# Mutating an antibody Fv against the molybdopterin synthase sulfur carrier subunit

The target was the molybdopterin synthase sulfur carrier subunit from Prolixibacteraceae.

Target sequence: MESTIQVTCFAGLKKYFAGELTLNLVLPTAYENVLEEMKRINPEATEILDSCRIAACQTFVPLKSLMTSDEPIFIVPPSSGG

Starting Fv, with VH and VL each numbered sequentially: VH: QVQLVQSGAEVKKPGSSVKVSCKASGYTLSLVFTHWVRQAPGQGLEWIGYIDAFRDYAEYNQKFKDKATITADESTNTAYMELSSLRSEDTAVYYCARGIFYIDYWGQGTLVTVSS VL: DIQMTQSPSTLSASVGDRVTITCSASSSVKYLHWYQQKPGKAPKLLIYTTTNLFSGVPARFSGSGSGTEFTLTISSLQPDDFATYYCHQHSFSSNTFGQGTKVEVK

A model of the two together, with the target as the first chain:
Amino acid sequence: MESTIQVTCFAGLKKYFAGELTLNLVLPTAYENVLEEMKRINPEATEILDSCRIAACQTFVPLKSLMTSDEPIFIVPPSSGG
Amino acid sequence: QVQLVQSGAEVKKPGSSVKVSCKASGYTLSLVFTHWVRQAPGQGLEWIGYIDAFRDYAEYNQKFKDKATITADESTNTAYMELSSLRSEDTAVYYCARGIFYIDYWGQGTLVTVSS
Amino acid sequence: DIQMTQSPSTLSASVGDRVTITCSASSSVKYLHWYQQKPGKAPKLLIYTTTNLFSGVPARFSGSGSGTEFTLTISSLQPDDFATYYCHQHSFSSNTFGQGTKVEVK
């Protein structure tokens, strides 16, 4: 089933995306597939996205773990100052 | 259940140092930032810094960068803050707390008293 | 760094009163958080990201605002609500608390 996912982008990601955006993804899917969809939307962000972490519910999630619900997620680049 | 348990109260002399511990349970320390916040008697809350234990990277309030050292031990799921060159004005309750974008859970606080 | 100024510093109120506390930022902030603290206890989160009630927080608490001006409202003050309230702005490189607002019995 396709779900609408609320995504918040931080720091240098805002050069490539709106600070807040939505993605449509079929759940369940690995969290890393969120980053792959964002790369498809803007390929110029590939390098920065390859270095990002994803946070959900106030914790960082392993990228290979499954996203099973449509909870809001946050894309956090590794830059100093966060 | 998320819990942060801090080490007990300390009484220190000026010029010495102190290391406060913060044991996390109910979550993995490296999956969230650990913050340190102080509160002097009768005063408000003052942010000291945080640690990203996954990266072994600490960020500090400029006021505290020569005073505080924040570290973590992932094997014991414990964060630490060391205060150096203690003065009487460092007397305060020191809290650890967790959160990435906002602080959601706090430790019980550790009173550090600096007196002759 | 962003300065956060709360007003009033102290507020005398009775049970049942509508209480409003304001927090002003020296420059625009995206999100503001509110904490409650009772004497001898750690702070606890009330409202995160300006408007969202944290788990277990009574519905009489609400938050609003944007830019440089934010408010915490208690619609009908209860005995458990006499405490000190702090606003807090957070960015990855900056964390600032307001100086606090003490809500005390009239």

All structures and outcomes here were computed by structure prediction rather than measured in an assay.

## 1. VH Val32Leu and Phe101Asn, VL Phe92Ser and Ser93Lys

In the starting design, the first parent, VH Phe101 lay against target Phe10, Ala55, Phe74 and Val76, and its backbone hydrogen-bonded to Gln58. VL Phe92 shared Phe10 and Val76. VH Val32 only grazed target residues 58–60, and VL Ser93 had no regular partner.

According to the structural model, these mutations sharply decreased binding, leaving no reliable pose. Removing two rings from one hydrophobic patch was a plausible cause, though no mutation was tested alone.

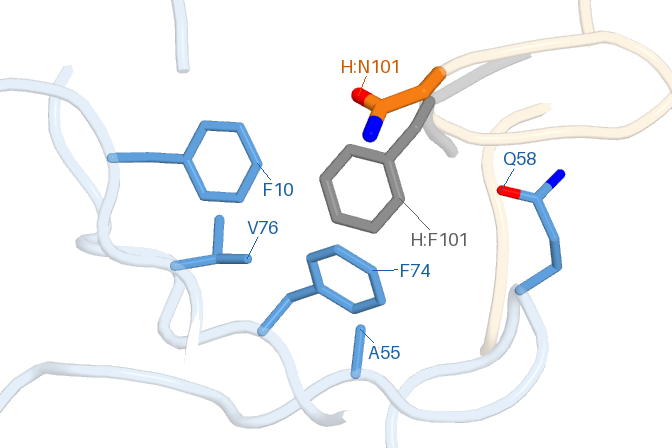
VH Phe101Asn, overlaid on the parent's pose near target Phe10, Ala55, Phe74 and Val76, with the old side chain gray, the new one orange and target residues blue. The close-ups each come from a single predicted structure, whose polar contacts are dashed; a bond that most other predictions lack is treated as absent in the text.

## 2. VH Leu31Met, Asp52Gln, Phe101Glu and Tyr102Asn

VH Leu31 made a backbone-to-backbone hydrogen bond with target Phe60, and VH Asp52 formed a salt bridge with target Arg53. VH Phe101 covered the hydrophobic patch, while VH Tyr102 rested on target Gln58 and bonded to it through the backbone.

Predicted binding deteriorated severely, and the mutant could not be placed with confidence. Losing the salt bridge and bringing a carboxylate to a nonpolar surface may both have contributed.

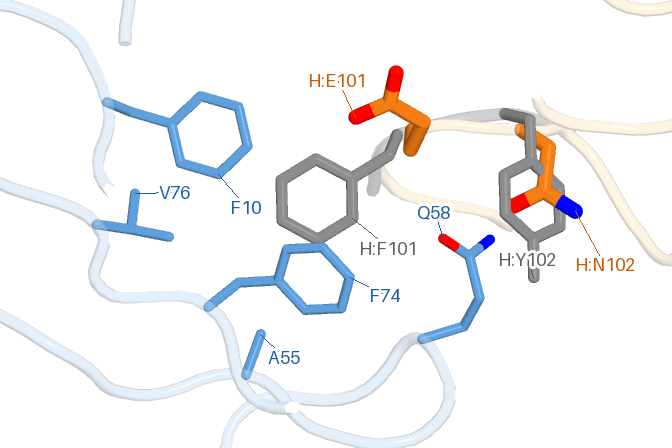
VH Phe101Glu and Tyr102Asn, overlaid on the parent's pose near target Phe10, Gln58 and Phe74.

## 3. VH Arg55Gly and Ile100Lys

VH Arg55 lay against target Arg53, despite their like charges, and against Pro78, whose backbone it hydrogen-bonded. VH Ile100 nestled against target Gln58, Thr59 and Phe60.

Swapping in glycine and lysine left a far weaker predicted binder with no dependable pose. Glycine offered no side chain to pack, and lysine probably suited the snug isoleucine site poorly.

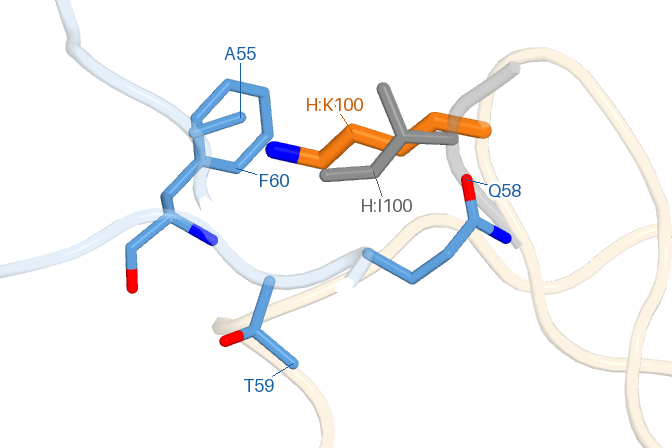
VH Ile100Lys, overlaid on the parent's pose beside target Gln58, Thr59 and Phe60.

## 4. VH Leu31Trp, Phe33Trp and Asp104Tyr, VL Tyr31His

VH Leu31 and Phe33 both met target Phe60, through a backbone bond and side-chain packing respectively. VH Asp104 hydrogen-bonded to target Gln58, and VL Tyr31 had no lasting contact.

Benchmarked against the parent, this mutant ranked far lower for predicted binding, and its placement was uncertain. Two tryptophans may have crowded target Phe60, although the other mutations could also have mattered.

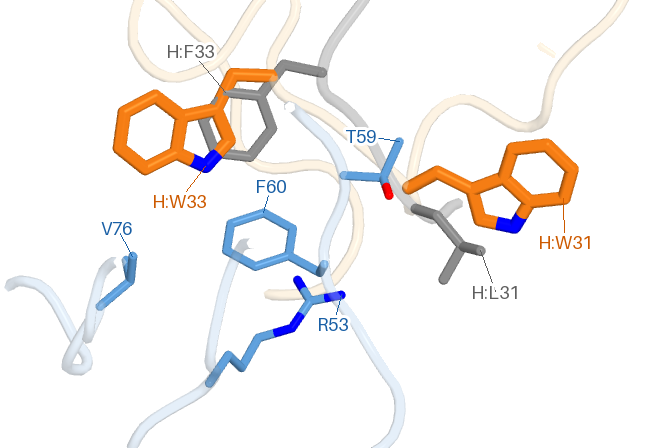
VH Leu31Trp and Phe33Trp with target Arg53, Thr59, Phe60 and Val76.

## 5. VH Phe101Asn, VL Tyr31Arg

VH Phe101 touched target Phe10, Ala55, Phe74 and Val76, whereas VL Tyr31 did not consistently reach the target.

According to the model, the pair left binding about the same, and the parent was retained. VH Asn101 kept the backbone bond to target Gln58 but packed only against Phe74. VL Arg31 formed a salt bridge with target Glu20. VH Arg55 gained a hydrogen bond to the target's Ser51 backbone, while VH Asp104 lost its bond to Gln58. New polar contacts may have offset the lost packing, so Asn101 alone could not be called harmless.

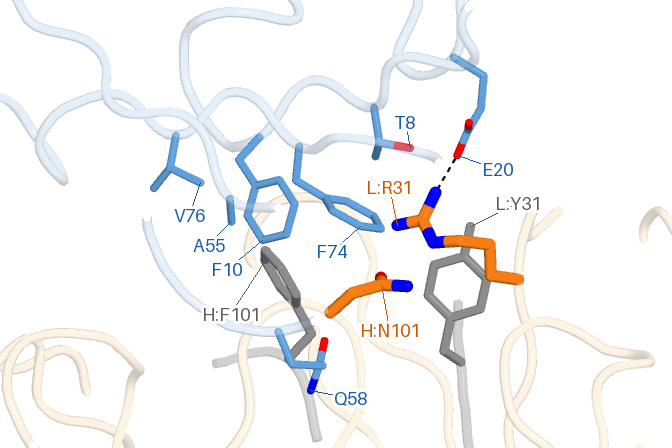
VH Phe101Asn and VL Tyr31Arg with target Phe10, Glu20, Gln58 and Phe74.

## 6. VH Gly99Leu

VH Gly99, in CDR-H3, only brushed target Gln58.

Modelled binding deteriorated drastically after this single mutation, and no convincing pose emerged. So faint a contact could not explain the loss. Glycine probably gave the loop the room or backbone geometry it needed to present the next three residues.

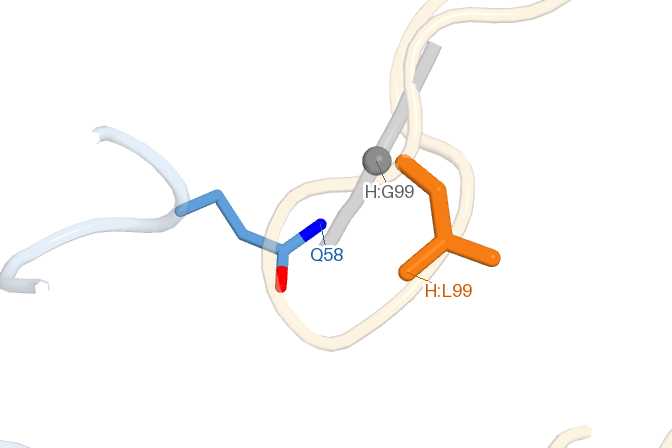
VH Gly99Leu, overlaid on the parent's pose beside target Gln58.

## 7. VH Tyr102Phe

VH Tyr102 leaned on target Gln58 and hydrogen-bonded to it through the backbone.

Swapping in phenylalanine gave a stronger predicted binder, which became the parent. Both contacts persisted, so the hydroxyl appeared dispensable, but the contacts did not reveal why removing it helped.

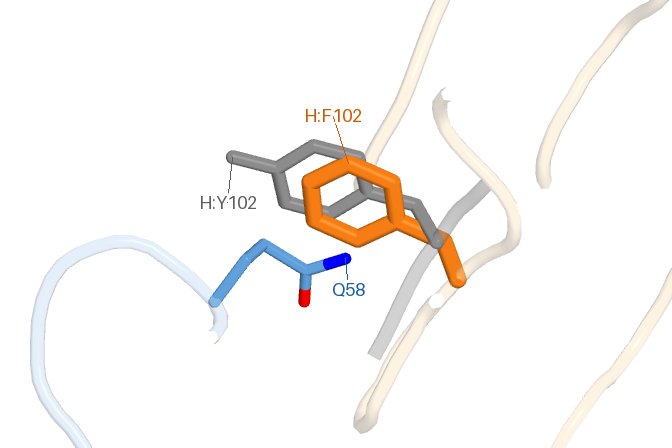
VH Tyr102Phe beside target Gln58.

## 8. VH Phe101Tyr

This mutation added a hydroxyl to VH Phe101, the ring lying on target Phe10, Ala55, Phe74 and Val76.

Against the parent, the mutant ranked lower for computed binding and was dropped. The pose shifted. VH Tyr101 hydrogen-bonded to the target's Cys57 backbone and kept Gln58 and Phe74, but left the rest of the patch. VH Ile100 picked up target Ala55, and VL Phe92 exchanged target Val76 for Lys14. Satisfying the hydroxyl apparently cost more in packing than the new bond returned.

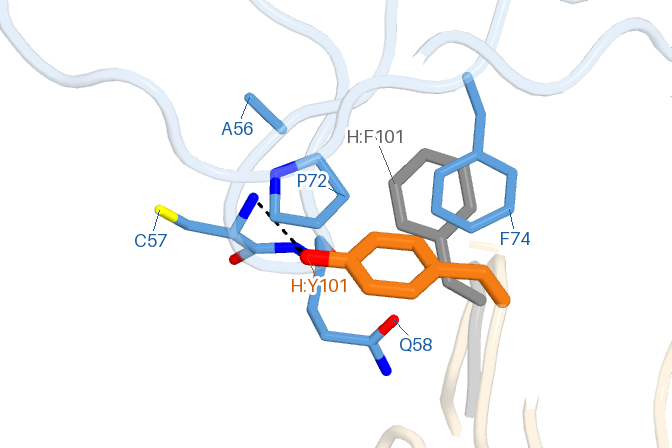
VH Phe101Tyr near target Cys57, Gln58 and Phe74, with the parent overlaid on the mutant's pose.

## 9. VH Asp52Thr, Phe54Arg, Gly99Pro and Phe101Gly

VH Asp52 and Phe54 held target Arg53 by charge and by packing. VH Gly99 skimmed target Gln58, and VH Phe101 covered the hydrophobic patch.

The structural model indicated greatly decreased binding and settled on no clear pose. Possible causes included an arginine facing target Arg53 without the compensating aspartate, a proline constraining CDR-H3, and the missing ring at VH 101.

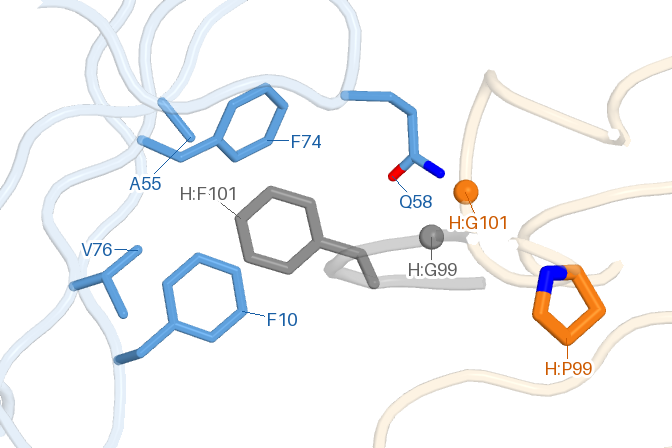
VH Phe101Gly and Gly99Pro, overlaid on the parent's pose near target Phe10, Gln58 and Phe74.

## 10. VH Phe54Val, Ile100Gly and Phe101Ile, VL Tyr31Phe

VH Phe54 rested on target Arg53, VH Ile100 on target residues 58–60, and VH Phe101 on the patch around target Phe74. VL Tyr31 made marginal contact with target Glu20.

Predicted binding deteriorated steeply, with no trustworthy pose. Three packing side chains shrank together, which suggested that staying nonpolar was insufficient without the size and shape to fill these sites.

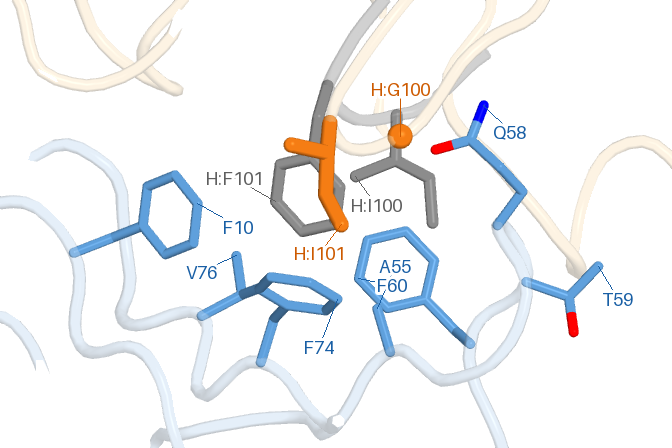
VH Phe101Ile and Ile100Gly with target Phe10, Gln58, Phe60 and Phe74.

## 11. VL Tyr31Trp and Ser91Leu

VL Tyr31 just reached target Glu20, and VL Ser91 had no regular partner.

Swapping in tryptophan and leucine produced a stronger predicted binder, and both were carried forward. VL Trp31 packed against target Phe10 and Phe74, and VL Leu91 against Phe10 and Gly82. VL Lys30 also gained a salt bridge with target Glu20. Two little-used positions now covered more of the aromatic patch, a likely source of the gain, though their shares were not separated.

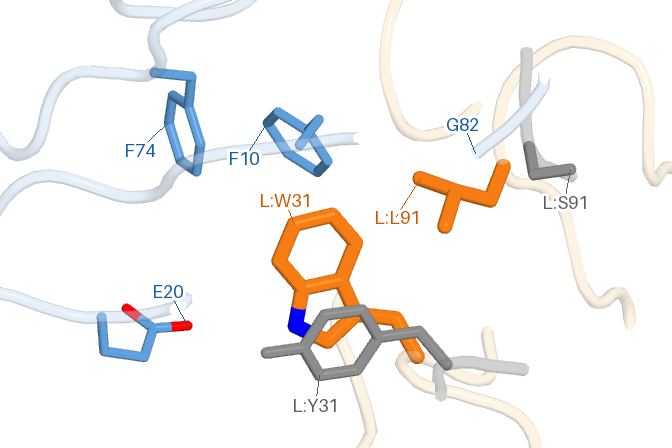
VL Tyr31Trp and Ser91Leu with target Phe10, Glu20, Phe74 and Gly82.

## 12. VH Phe102Tyr, VL Trp31Tyr, His90Gly and Ser94Gln

VH Phe102 lay against target Gln58, and VL Trp31 against target Phe10 and Phe74. Neither VL His90 nor Ser94 consistently touched the target.

Benchmarked against the parent, the mutant ranked lower for predicted binding and was set aside. VH Tyr102 kept the Gln58 contacts, and VL Gly90 and Gln94 made none. VL Tyr31 only grazed target Thr8 and Glu20. Losing the tryptophan's packing was the most visible explanation, but the other mutations could have contributed.

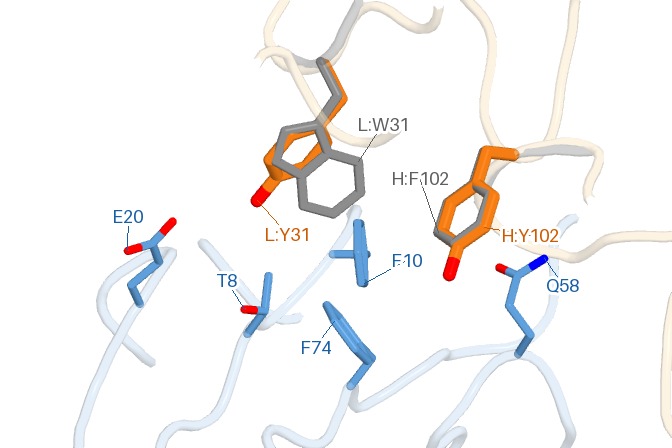
VL Trp31Tyr and VH Phe102Tyr with target Phe10, Glu20, Gln58 and Phe74.

## 13. VH Phe33Tyr, Arg55Tyr and Phe102Tyr, VL Thr51Ser

VH Phe33, Arg55 and Phe102 rested on target Phe60, Arg53 and Gln58 respectively. VL Thr51 had no steady partner.

According to the model, binding was essentially unaffected, so the parent stayed. Each new tyrosine kept its predecessor's partner, and VL Ser51 remained uninvolved. VH Tyr57 gained target Ser79 and VL Lys30 gained target Phe10, while VH Phe101 lost target Ala55. Any relief from separating two arginines may have been small or cancelled elsewhere.

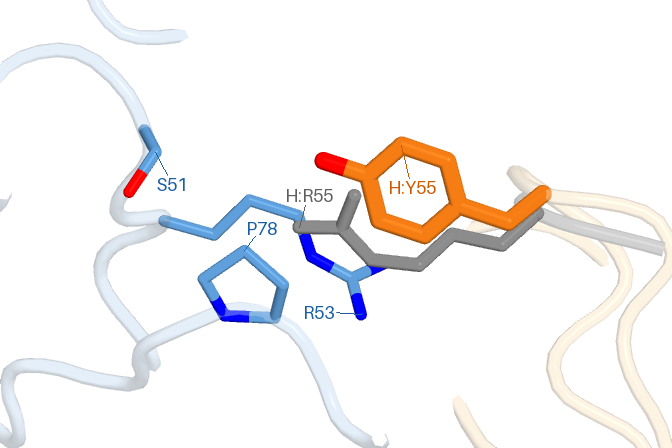
VH Arg55Tyr with target Ser51, Arg53 and Pro78.

## 14. VH Tyr50Leu and Phe101Trp

VH Tyr50 lightly touched target Ser79. In this parent, VH Phe101 packed against target Phe10, Ala55 and Phe74.

Computed binding deteriorated greatly. VH Trp101 kept the backbone bond to target Gln58 and packed on Gln58 and Phe74, but lost Phe10 and Ala55. VH Leu50 made no lasting contact. Like tyrosine, tryptophan seemed too large to sit where phenylalanine had, although a cost from Tyr50Leu could not be excluded.

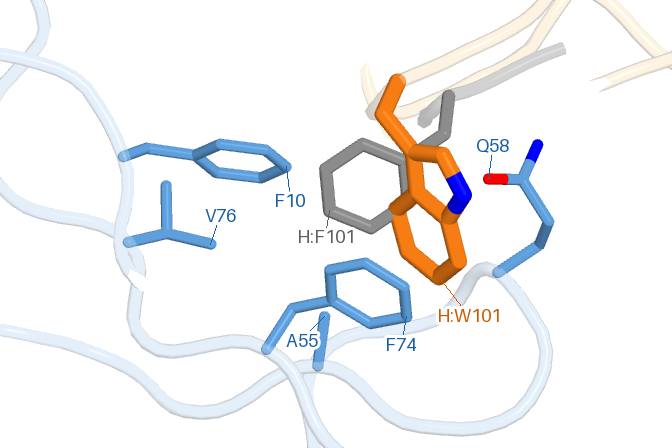
VH Phe101Trp with target Phe10, Ala55, Gln58, Phe74 and Val76.

## 15. VH Arg55Tyr, VL Lys30Phe

VH Arg55 pressed against the like-charged target Arg53, and VL Lys30 formed the salt bridge with target Glu20.

Swapping in the two aromatics left an about equally good predicted binder, and neither was kept. VH Tyr55 packed on target Arg53 and Pro78, and VH Tyr57 gained target Ser79. VL Phe30 merely brushed target Thr8 and Phe10. Removing a repulsion may have balanced losing an attraction.

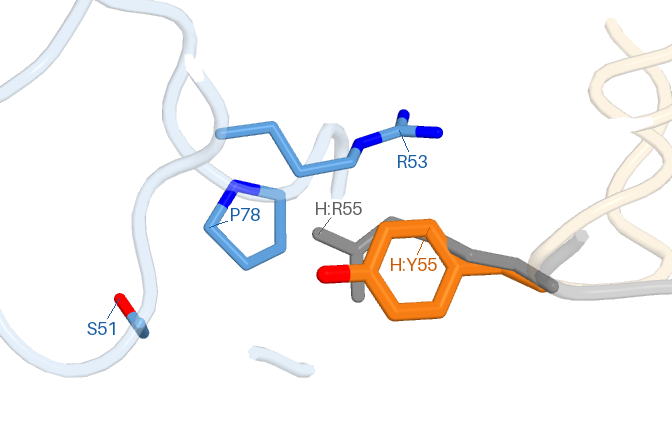
VH Arg55Tyr beside target Arg53 and Pro78.

## 16. VH Leu31Thr, Ile100Thr and Phe101Tyr, VL Phe92Leu

VH Leu31 bonded to the target's Phe60 backbone, and VH Ile100 lay along target residues 58–60. VH Phe101 and VL Phe92 flanked target Phe10, with Phe92 also reaching Val76.

Relative to the parent, this mutant ranked far lower for predicted binding and lacked a credible pose. Phe101Tyr had already been unfavorable alone, and trimming three other hydrophobic side chains probably deepened the loss.

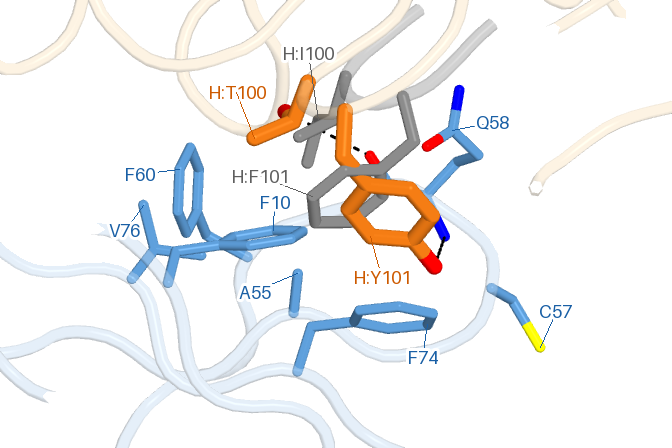
VH Phe101Tyr and Ile100Thr with target Phe10, Cys57, Gln58, Phe60 and Phe74.

## 17. VH Leu31Met, Arg55Tyr, Tyr57Lys and Phe102Tyr

VH Leu31 bonded to the target's Phe60 backbone, and VH Arg55 abutted target Arg53. VH Tyr57 scarcely reached target Ser79, while VH Phe102 lay on target Gln58.

According to the structural model, these mutations increased binding, and all four were kept. VH Met31 preserved the backbone bond and added packing on target Thr59. VH Tyr55 covered target Arg53 and Pro78 without a like charge. VH Lys57 and Tyr102 repeated their predecessors' contacts. The extra packing and relieved repulsion may have acted together, but none of the four earned individual credit: Arg55Tyr had twice appeared in neutral mutants, and phenylalanine had outranked tyrosine at VH 102 when tested alone.

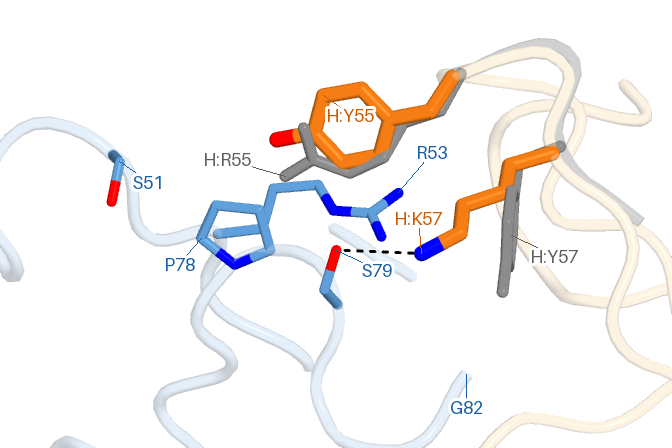
VH Arg55Tyr and Tyr57Lys with target Arg53, Pro78 and Ser79.

## The best design and what the target favored

Mutant 17 was the best overall, with a confidently modelled interface and far better predicted binding than the start. It carried VH Leu31Met, Arg55Tyr and Tyr57Lys and VL Tyr31Trp and Ser91Leu, with VH 102 back at tyrosine.

Final sequence: VH: QVQLVQSGAEVKKPGSSVKVSCKASGYTLSMVFTHWVRQAPGQGLEWIGYIDAFYDKAEYNQKFKDKATITADESTNTAYMELSSLRSEDTAVYYCARGIFYIDYWGQGTLVTVSS VL: DIQMTQSPSTLSASVGDRVTITCSASSSVKWLHWYQQKPGKAPKLLIYTTTNLFSGVPARFSGSGSGTEFTLTISSLQPDDFATYYCHQHLFSSNTFGQGTKVEVK

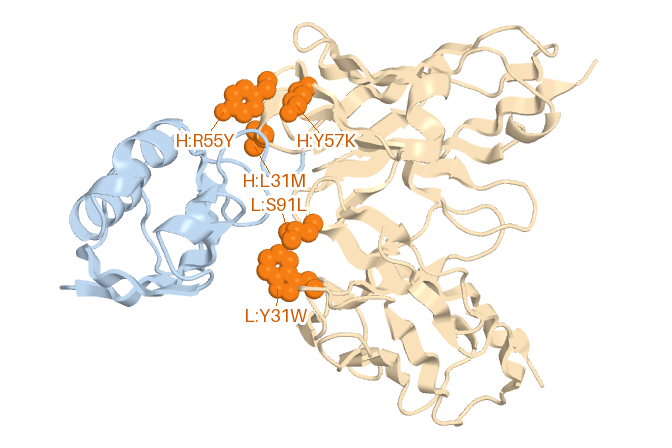
The final complex, with the target pale blue, the binder pale orange and side chains differing from the start as orange spheres.

The predictions favored broad hydrophobic coverage of target Phe10, Ala55, Phe74 and Val76. Phenylalanine was the best-supported choice at VH 101, joined by VL Trp31, Leu91 and Phe92. Along target Gln58 to Phe60, they favored backbone hydrogen bonds from VH 31, 101 and 102, with nonpolar packing from VH Met31, Phe33 and Ile100 and either phenylalanine or tyrosine at VH 102.

Target Arg53 was best served by an acid at VH 52 and aromatic rings at VH 54 and 55. Target Glu20 accepted a positive partner, VL Lys30 in the final design, though that residue was replaceable in one combination.

The predictions argued against replacing VH Gly99, enlarging VH Phe101, or shrinking several packing residues at once. Every mutant that altered VH Asp52 or Ile100 also fared far worse, though always alongside other mutations.